Substitutions in a minibinder against the transcriptional regulator YybA

The target was YybA, a bacterial transcriptional regulator of the helix-turn-helix type, and the binder was a helical miniprotein of 90 residues.

Target sequence: MKEILREIGMIGRCCATISDIEFKEINLAKGQYLYLVRIYENPGIIQERVAAMLKVDRSTAAKAIKKLVEGGLVERVKEEGNKKELKLYCTPKGRKIYPFLEREEEHSVRVATEGMTQKEMRLAFDLLHRIRKNIEREWEDIKKGNPRRY

Starting binder sequence: MNIEDLSDEEFDAVFAEAMEDLRDNPAEYLAEYRRRYGGGSDDDDEVLAYLQSLSPEGIWEAALENPDPFLGMAEAAFKRALRREARRRQ

Modelled complex:
């Protein structure tokens, strides 16, 4: 049933393309809205946690978050007693942009789930979550340098 | 226009311009919203009268509480204000 992962891949690409087009006029760099959303929804989150949530490596997350800070959308705040990890918060500018991002995401969810019952949506989430957890373990192993076993 | 190129003060000015434009021209934005997203028009007169009764700050608050149609209209207004600002800087 290789079609399962191919379907997931197509859904991901369609959603990403739609978001990139929708946010072109506010010129958030490709994928930047993903980071802004996570930081808005999780005030005080550290960079490592954002990378984990988005399944990107640390350098990719650092680069994206640096751009958001330079653009005035995110600020880094030093936590008392923890000089190695800065807490991330949306600035007032970032907070005003977030509703537009949320609206786009909610619309895409509504379109994607058209005709589905609440029970079907819960089942779809549970199944996708299980698939993600399974592949996540393999992804973590490969990143550590462990070879796959076919 | 890249919002990262705007200072906080410039961003606030562009955003305020957008909310003023929406308040001053709600029929244009509501018509555009209906063309793009559909939806019922039975209450359009009530929607327009309500928006015209608000300050620009009140329009943004209404948009946060009632995403359709107000947040969609606010987004269109903000994008137009960004395009105007970009032209002014050329």
């Amino acid at each position: 049933m290789k079609e399962i992962l191919r379907e997931i891949g197509m859904i991901g690409r369609c959603c990403a393309t739609i978001s990139d087009i929708e946010f072109k006029e506010i010129n958030l760099a490709k994928g930047q809205y993903l980071y802004l959303v996570r930081i808005y929804e999780n005030p005080g989150i550290i960079q490592e946690r954002v990378a984990a949530m988005l399944k990107v490596d640390r350098s990719t997350a650092a680069k994206a978050i640096k751009k958001l800070v330079e653009g005035g959308l995110v600020e880094r705040v030093k936590e008392e007693g923890n000089k190695k990890e800065l807490k991330l918060y949306c600035t007032p500018k970032g907070r005003k942009i977030y509703p537009f991002l949320e609206r786009e995401e909610e619309h895409s969810v509504r379109v994607a789930t058209e005709g589905m019952t609440q029970k079907e949506m819960r089942l779809a989430f549970d199944l996708l979550h299980r698939i993600r957890k399974n592949i996540e373990r393999e992804w973590e192993d490969i990143k550590k340098g462990n070879p796959r076993r076919y | 226009m890249n919002i990262e190129d705007l200072s906080d003060e410039e961003f606030d000015a562009v955003f305020a311009e957008a909310m003023e434009d929406l308040r001053d021209n709600p029929a244009e934005y509501l018509a555009e919203y209906r063309r793009r997203y559909g939806g019922g028009s039975d209450d359009d007169d009530e929607v327009l009268a309500y928006l015209q009764s608000l300050s620009p700050e009140g329009i943004w608050e209404a948009a946060l509480e009632n995403p359709d149609p107000f947040l969609g209209m606010a987004e269109a207004a903000f994008k137009r204000a960004l395009r105007r600002e970009a032209r002014r800087r050329q």

The site on YybA was mostly helical. One stretch offered the nonpolar I97, P99 and F100 among the basic K93, K96 and R103. Beside it lay I26 and the acidic E22 and E25, along with a patch around G71 and L73. All structures and outcomes here came from computation, so they are plausible predictions that no measurement has checked.

The starting binder covered the target's K93 to R103 stretch with F11, F15, W60, L64, L71 and F78. Its N-terminal loop reached target G71 and L73, and its fifth helix ran on toward target E25 and I26. Each trial altered the best design so far, called the current lead, and was compared with it. Substitutions always refer to the binder.

1. M1L, at the tip of the N-terminal loop, left predicted affinity about the same. The methionine had only grazed target N27, and the leucine made a backbone hydrogen bond to it. That bond brought no evident benefit, perhaps because a chain end tends to be mobile, and the starting design remained the current lead.

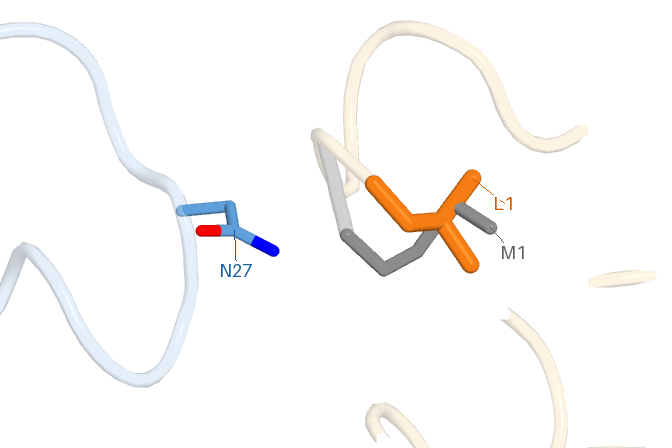
Close-up of M1L beside target N27, with the old side chain in gray, the new one in orange and the target in blue. These views use one predicted model apiece and draw its polar contacts as dashes; the description keeps to bonds found in a majority of the models.

2. With P67D, in the loop before helix 5, computed binding was essentially unchanged. The proline had brushed target R103, whereas the aspartate found no lasting partner despite its complementary charge. Elsewhere, binder D68 settled against target R103 and binder K79 formed a salt bridge with target E22. These gains gave no net advantage, and the substitution was not kept.

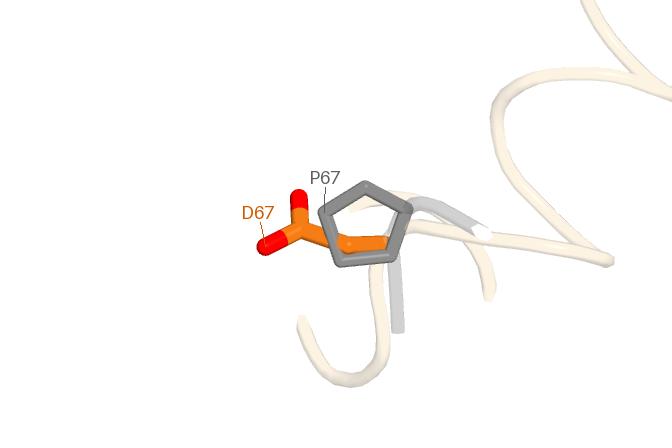
Close-up of P67D, with no target residue near enough to be drawn.

3. F15R/Y37Q sharply decreased predicted affinity. In helix 1, F15 had rested on target K96 and F100; the arginine lost F100 and placed a positive charge next to K96. In helix 2, the glutamine gave up the tyrosine's contact with target R103, and binder W60 also came away from target P99. Charge repulsion and lost nonpolar packing were both plausible causes, but this trial could not divide the cost between the two substitutions.

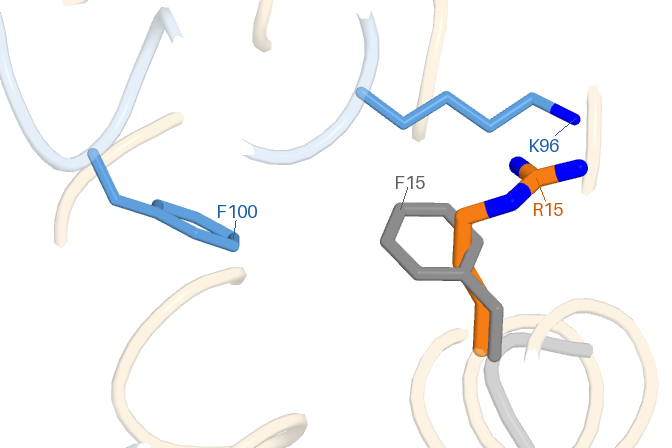
Close-up of F15R with target K96 and F100.

4. Computed binding went down with E75I, in helix 5. The glutamate had lain against target F100 and formed a salt bridge with R103, though it also sat near the like-charged target E22. Isoleucine removed that repulsion and touched both F100 and R103. It probably fell short because it gave up the salt bridge without reaching any new part of the target.

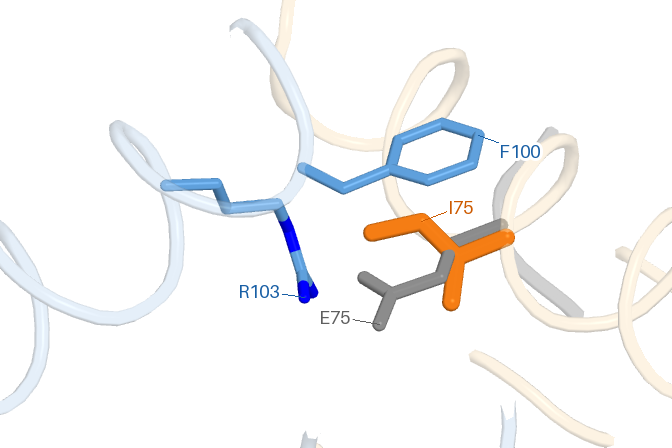
Close-up of E75I with target F100 and R103.

5. E4F, in the N-terminal loop, made no appreciable difference to predicted affinity. Where the glutamate had touched only target G71, the ring also reached L28, K67 and L73, and binder I3 gained a contact with target I26. At the same time, binder D68 lost its salt bridge to target R103. The gains and the loss may have offset each other, and the current lead stayed as it was.

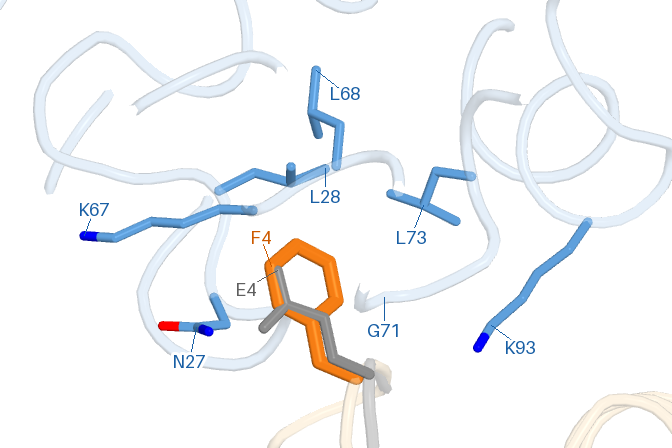
Close-up of E4F with nearby target residues, including L28, K67, G71 and L73.

6. The F11E/L71R design was expected to be a far weaker binder. F11, in helix 1, had packed against target K93, K96 and I97, and L71, in helix 5, against target P99, F100 and R103. The altered binder could not be placed reliably on the target, so there were no new contacts to interpret. Putting charges at two central nonpolar positions likely disrupted the interface, although neither substitution was tested alone.

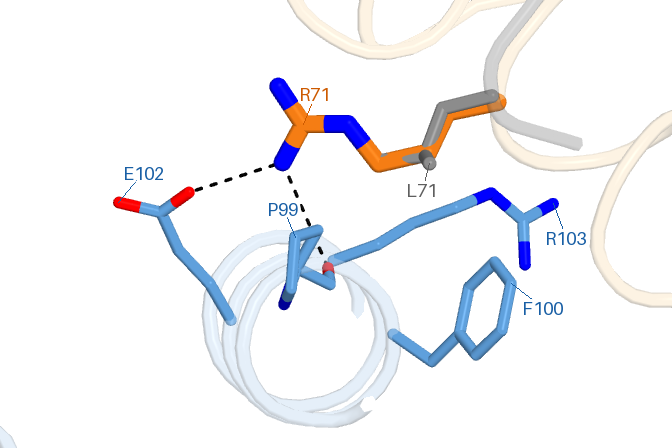
Close-up of L71R with target P99, F100, E102 and R103.

7. E4M increased predicted affinity, and this design became the current lead. Methionine kept the contact with target G71 and added L73, while binder I3 picked up target I26 and binder D68 lost its salt bridge to target R103. A flexible nonpolar chain may fit this patch better than either a carboxylate or a rigid ring. The contacts alone, however, did not explain why methionine helped when phenylalanine, with the same side effects, had not.

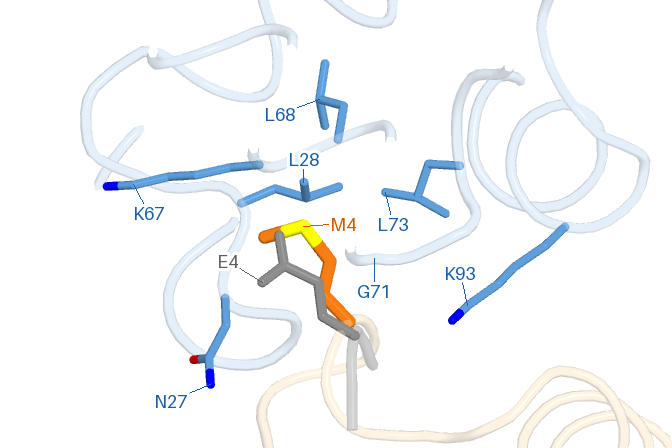
Close-up of E4M with nearby target residues, including L68, G71 and L73.

8. After D12E, in helix 1, computed binding stayed about level. The aspartate had scarcely reached target K96, and the longer glutamate formed a salt bridge with it. Surface ion pairs often repay little more than the cost of shedding water and ordering two side chains, which may have been the case here. The substitution was not carried forward.

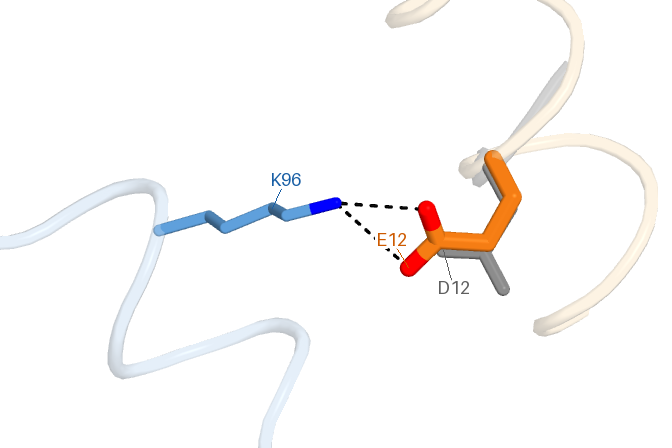
Close-up of D12E with target K96.

9. F15N sent computed binding down steeply. The small polar side chain held neither of the ring's contacts with target K96 and F100. Binder W60 again lost target P99, and the return of the salt bridge between binder D68 and target R103 did not compensate. This single substitution showed that position 15 mattered even without an added positive charge, possibly in part because it supported W60.

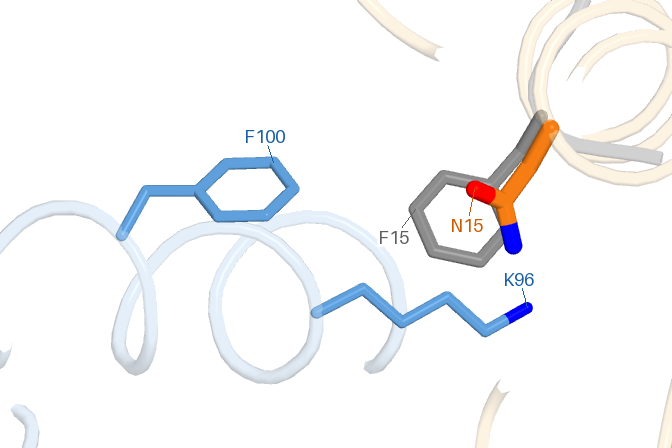
Close-up of F15N with target K96 and F100.

10. L64Y, in helix 4, was expected to give a weaker binder. The tyrosine kept the leucine's packing against target P99 and added a hydrogen bond to target Y40, so the contacts did not account for the decline. The larger ring may have fitted awkwardly, or its hydroxyl may have been better satisfied in water.

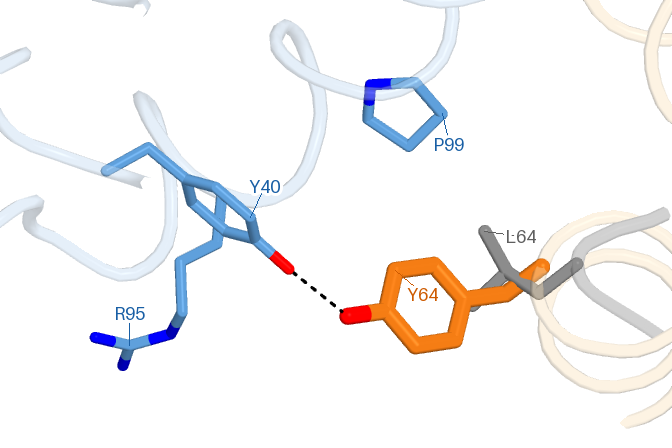
Close-up of L64Y with target Y40, R95 and P99.

11. Predicted affinity held roughly steady with F15M/A49D, and the pair was not kept. Position 49, in helix 3, had no persistent target contact before or after. Methionine at 15 lost the contacts with target K96 and F100, as asparagine had, but this time binder W60 stayed on target P99. Unless A49D masked a loss, this suggested that position 15 needed nonpolar bulk to support the surrounding packing more than it needed to touch the target.

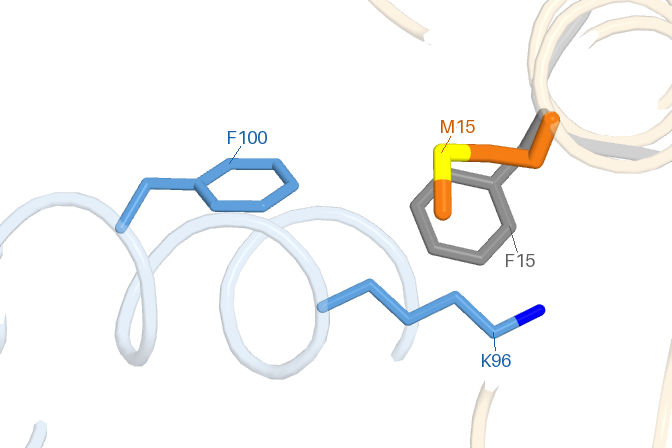
Close-up of F15M with target K96 and F100.

12. L6E, in the N-terminal loop, decreased predicted affinity. Its hydrogen bond to target K93 came from the backbone and survived. The changes appeared elsewhere, as binder F15 slipped off target F100 and binder M4 gained target K67. The leucine may have helped seat the loop against the rest of the binder, a role that a charged side chain would fill poorly.

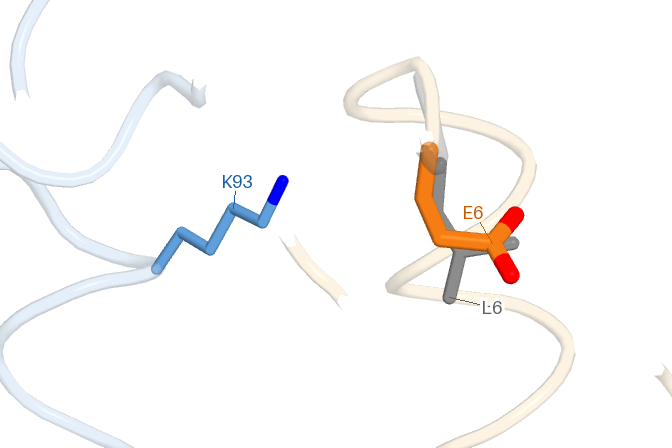
Close-up of L6E with target K93.

13. Computed binding went up with E75W/K79R, and both helix 5 substitutions joined E4M in the current lead. Tryptophan gave up the salt bridge to target R103, as isoleucine had, but it spread across target F23, I26 and F100 and donated a hydrogen bond to E22. Arginine kept the lysine's packing on target E25 and added a salt bridge to it. An indole suits a nonpolar surface bordered by an acid, and a guanidinium pairs well with a carboxylate, so either or both could have supplied the gain.

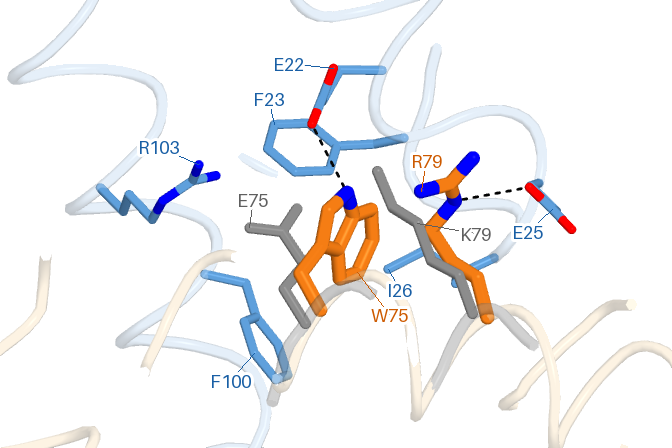
Close-up of E75W/K79R with target E22, F23, E25, I26, F100 and R103.

14. I3Y/R83N brought a large decrease in predicted affinity. In the N-terminal loop, I3 had nestled among target I26, L73 and I97 while its backbone bonded to K93. Tyrosine reached target L28 but lost both I97 and that bond, and neighboring binder M4 traded target L73 for K67. In helix 5, the asparagine kept only a glancing contact with target E25, where R83 had made a salt bridge. A displaced loop, the missing ion pair, or both could have been responsible.

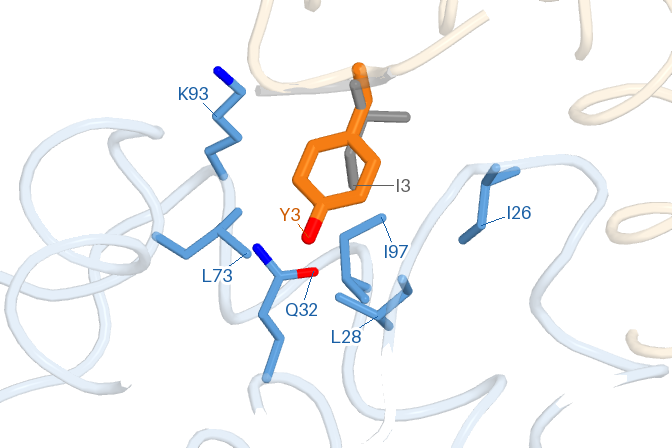
Close-up of I3Y with nearby target residues, including I26, L28, L73, K93 and I97.

15. The E20Q design was expected to bind about as well as the current lead. Neither glutamate nor glutamine at this helix 1 position made a sustained contact with YybA, which probably explained why removing the charge mattered so little. The glutamate was retained.

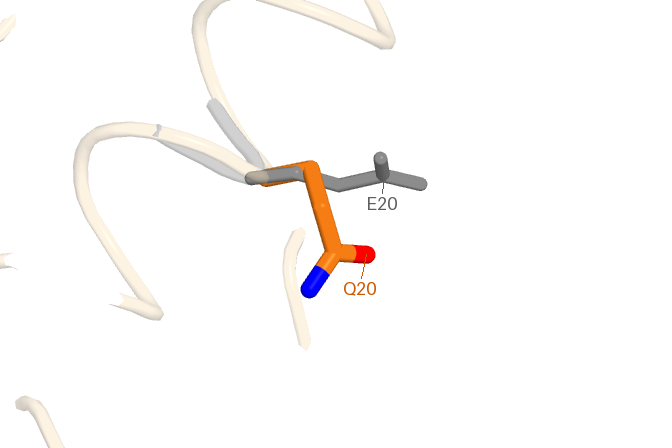
Close-up of E20Q, which has no target residue close enough to show.

16. With L71F, in helix 5, computed binding went down markedly. Phenylalanine touched the same target residues as leucine, namely P99, F100 and R103, but binder W60 lost its contact with target K96. The likeliest reading was that leucine already filled the available space and the ring crowded its surroundings. Being nonpolar was evidently not sufficient at this position.

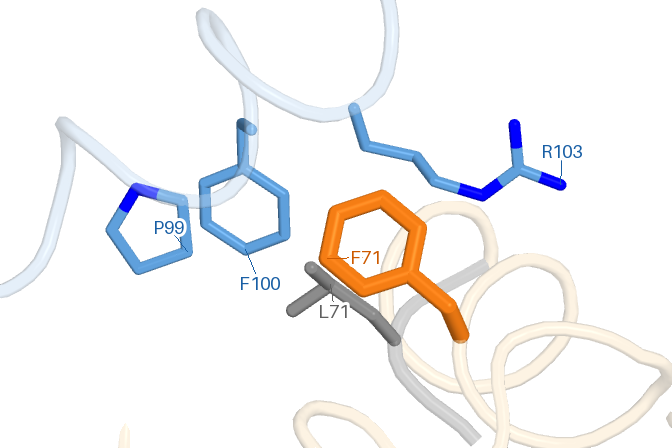
Close-up of L71F with target P99, F100 and R103.

17. Y37N/P69L increased predicted affinity, and both substitutions were carried into the current lead. Asparagine gave up the tyrosine's packing against target R103, and position 69, near the start of helix 5, had no stable target contact as either residue. The new interactions came from other binder residues: the backbones of P67 and D68 hydrogen-bonded to target R103, and D68 formed a salt bridge with target R110. Removing the tyrosine may have freed R103 to move, or replacing the proline may have let the start of the helix adjust, but the pair did not separate these possibilities.

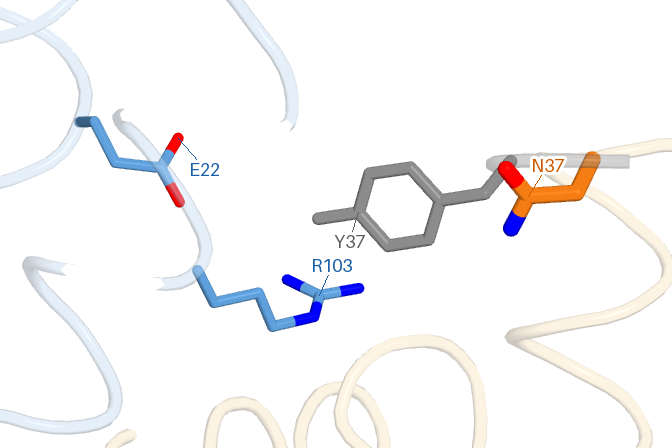
Close-up of Y37N with target E22 and R103.

The best design overall came from trial 17 and carried E4M/Y37N/P69L/E75W/K79R. It was expected to be a far stronger binder than the starting design, and its interface was predicted with confidence.

Final binder sequence: MNIMDLSDEEFDAVFAEAMEDLRDNPAEYLAEYRRRNGGGSDDDDEVLAYLQSLSPEGIWEAALENPDLFLGMAWAAFRRALRREARRRQ

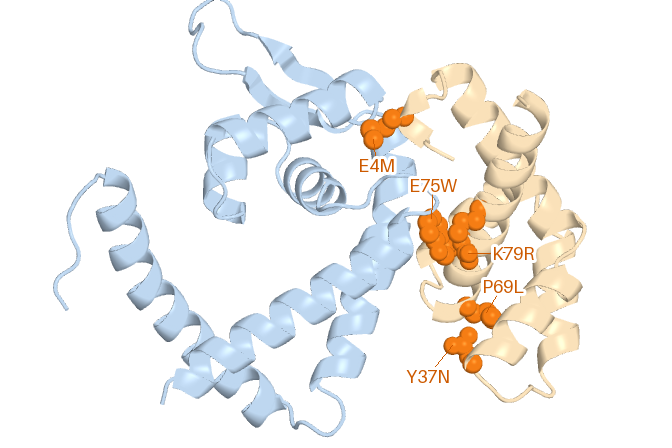
The whole final complex, with the target in pale blue, the binder in pale orange and the side chains that differ from the start as orange spheres.

Taken together, the predictions favored a closely fitted nonpolar center over target K96, I97, P99 and F100, supplied by binder F11, F15, W60, L64, L71 and F78. Leucine did better than the aromatic residues tried at 64 and 71, and position 15 appeared to need a sizeable nonpolar side chain, such as phenylalanine or possibly methionine. In the binder's N-terminal loop, they favored methionine at 4 against target G71 and L73 and leucine at 6, with isoleucine retained at 3 and the backbone hydrogen-bonded to target K93.

Around that center, the favored design matched the target's polar groups. Binder W75 covered target F23, I26 and F100 while bonding to E22, and binder R79 and R83 paired with target E25. With N37 and L69 present together, the binder's backbone at 67 and 68 engaged target R103, and its D68 reached target R110. The predictions argued against polar or charged residues at binder positions 6 and 15, against charges at 11 and 71 together, and against combining a bulkier residue at 3 with the loss of R83. An extra hydrogen bond or salt bridge at binder position 1, 12 or 64 was not enough to raise predicted affinity.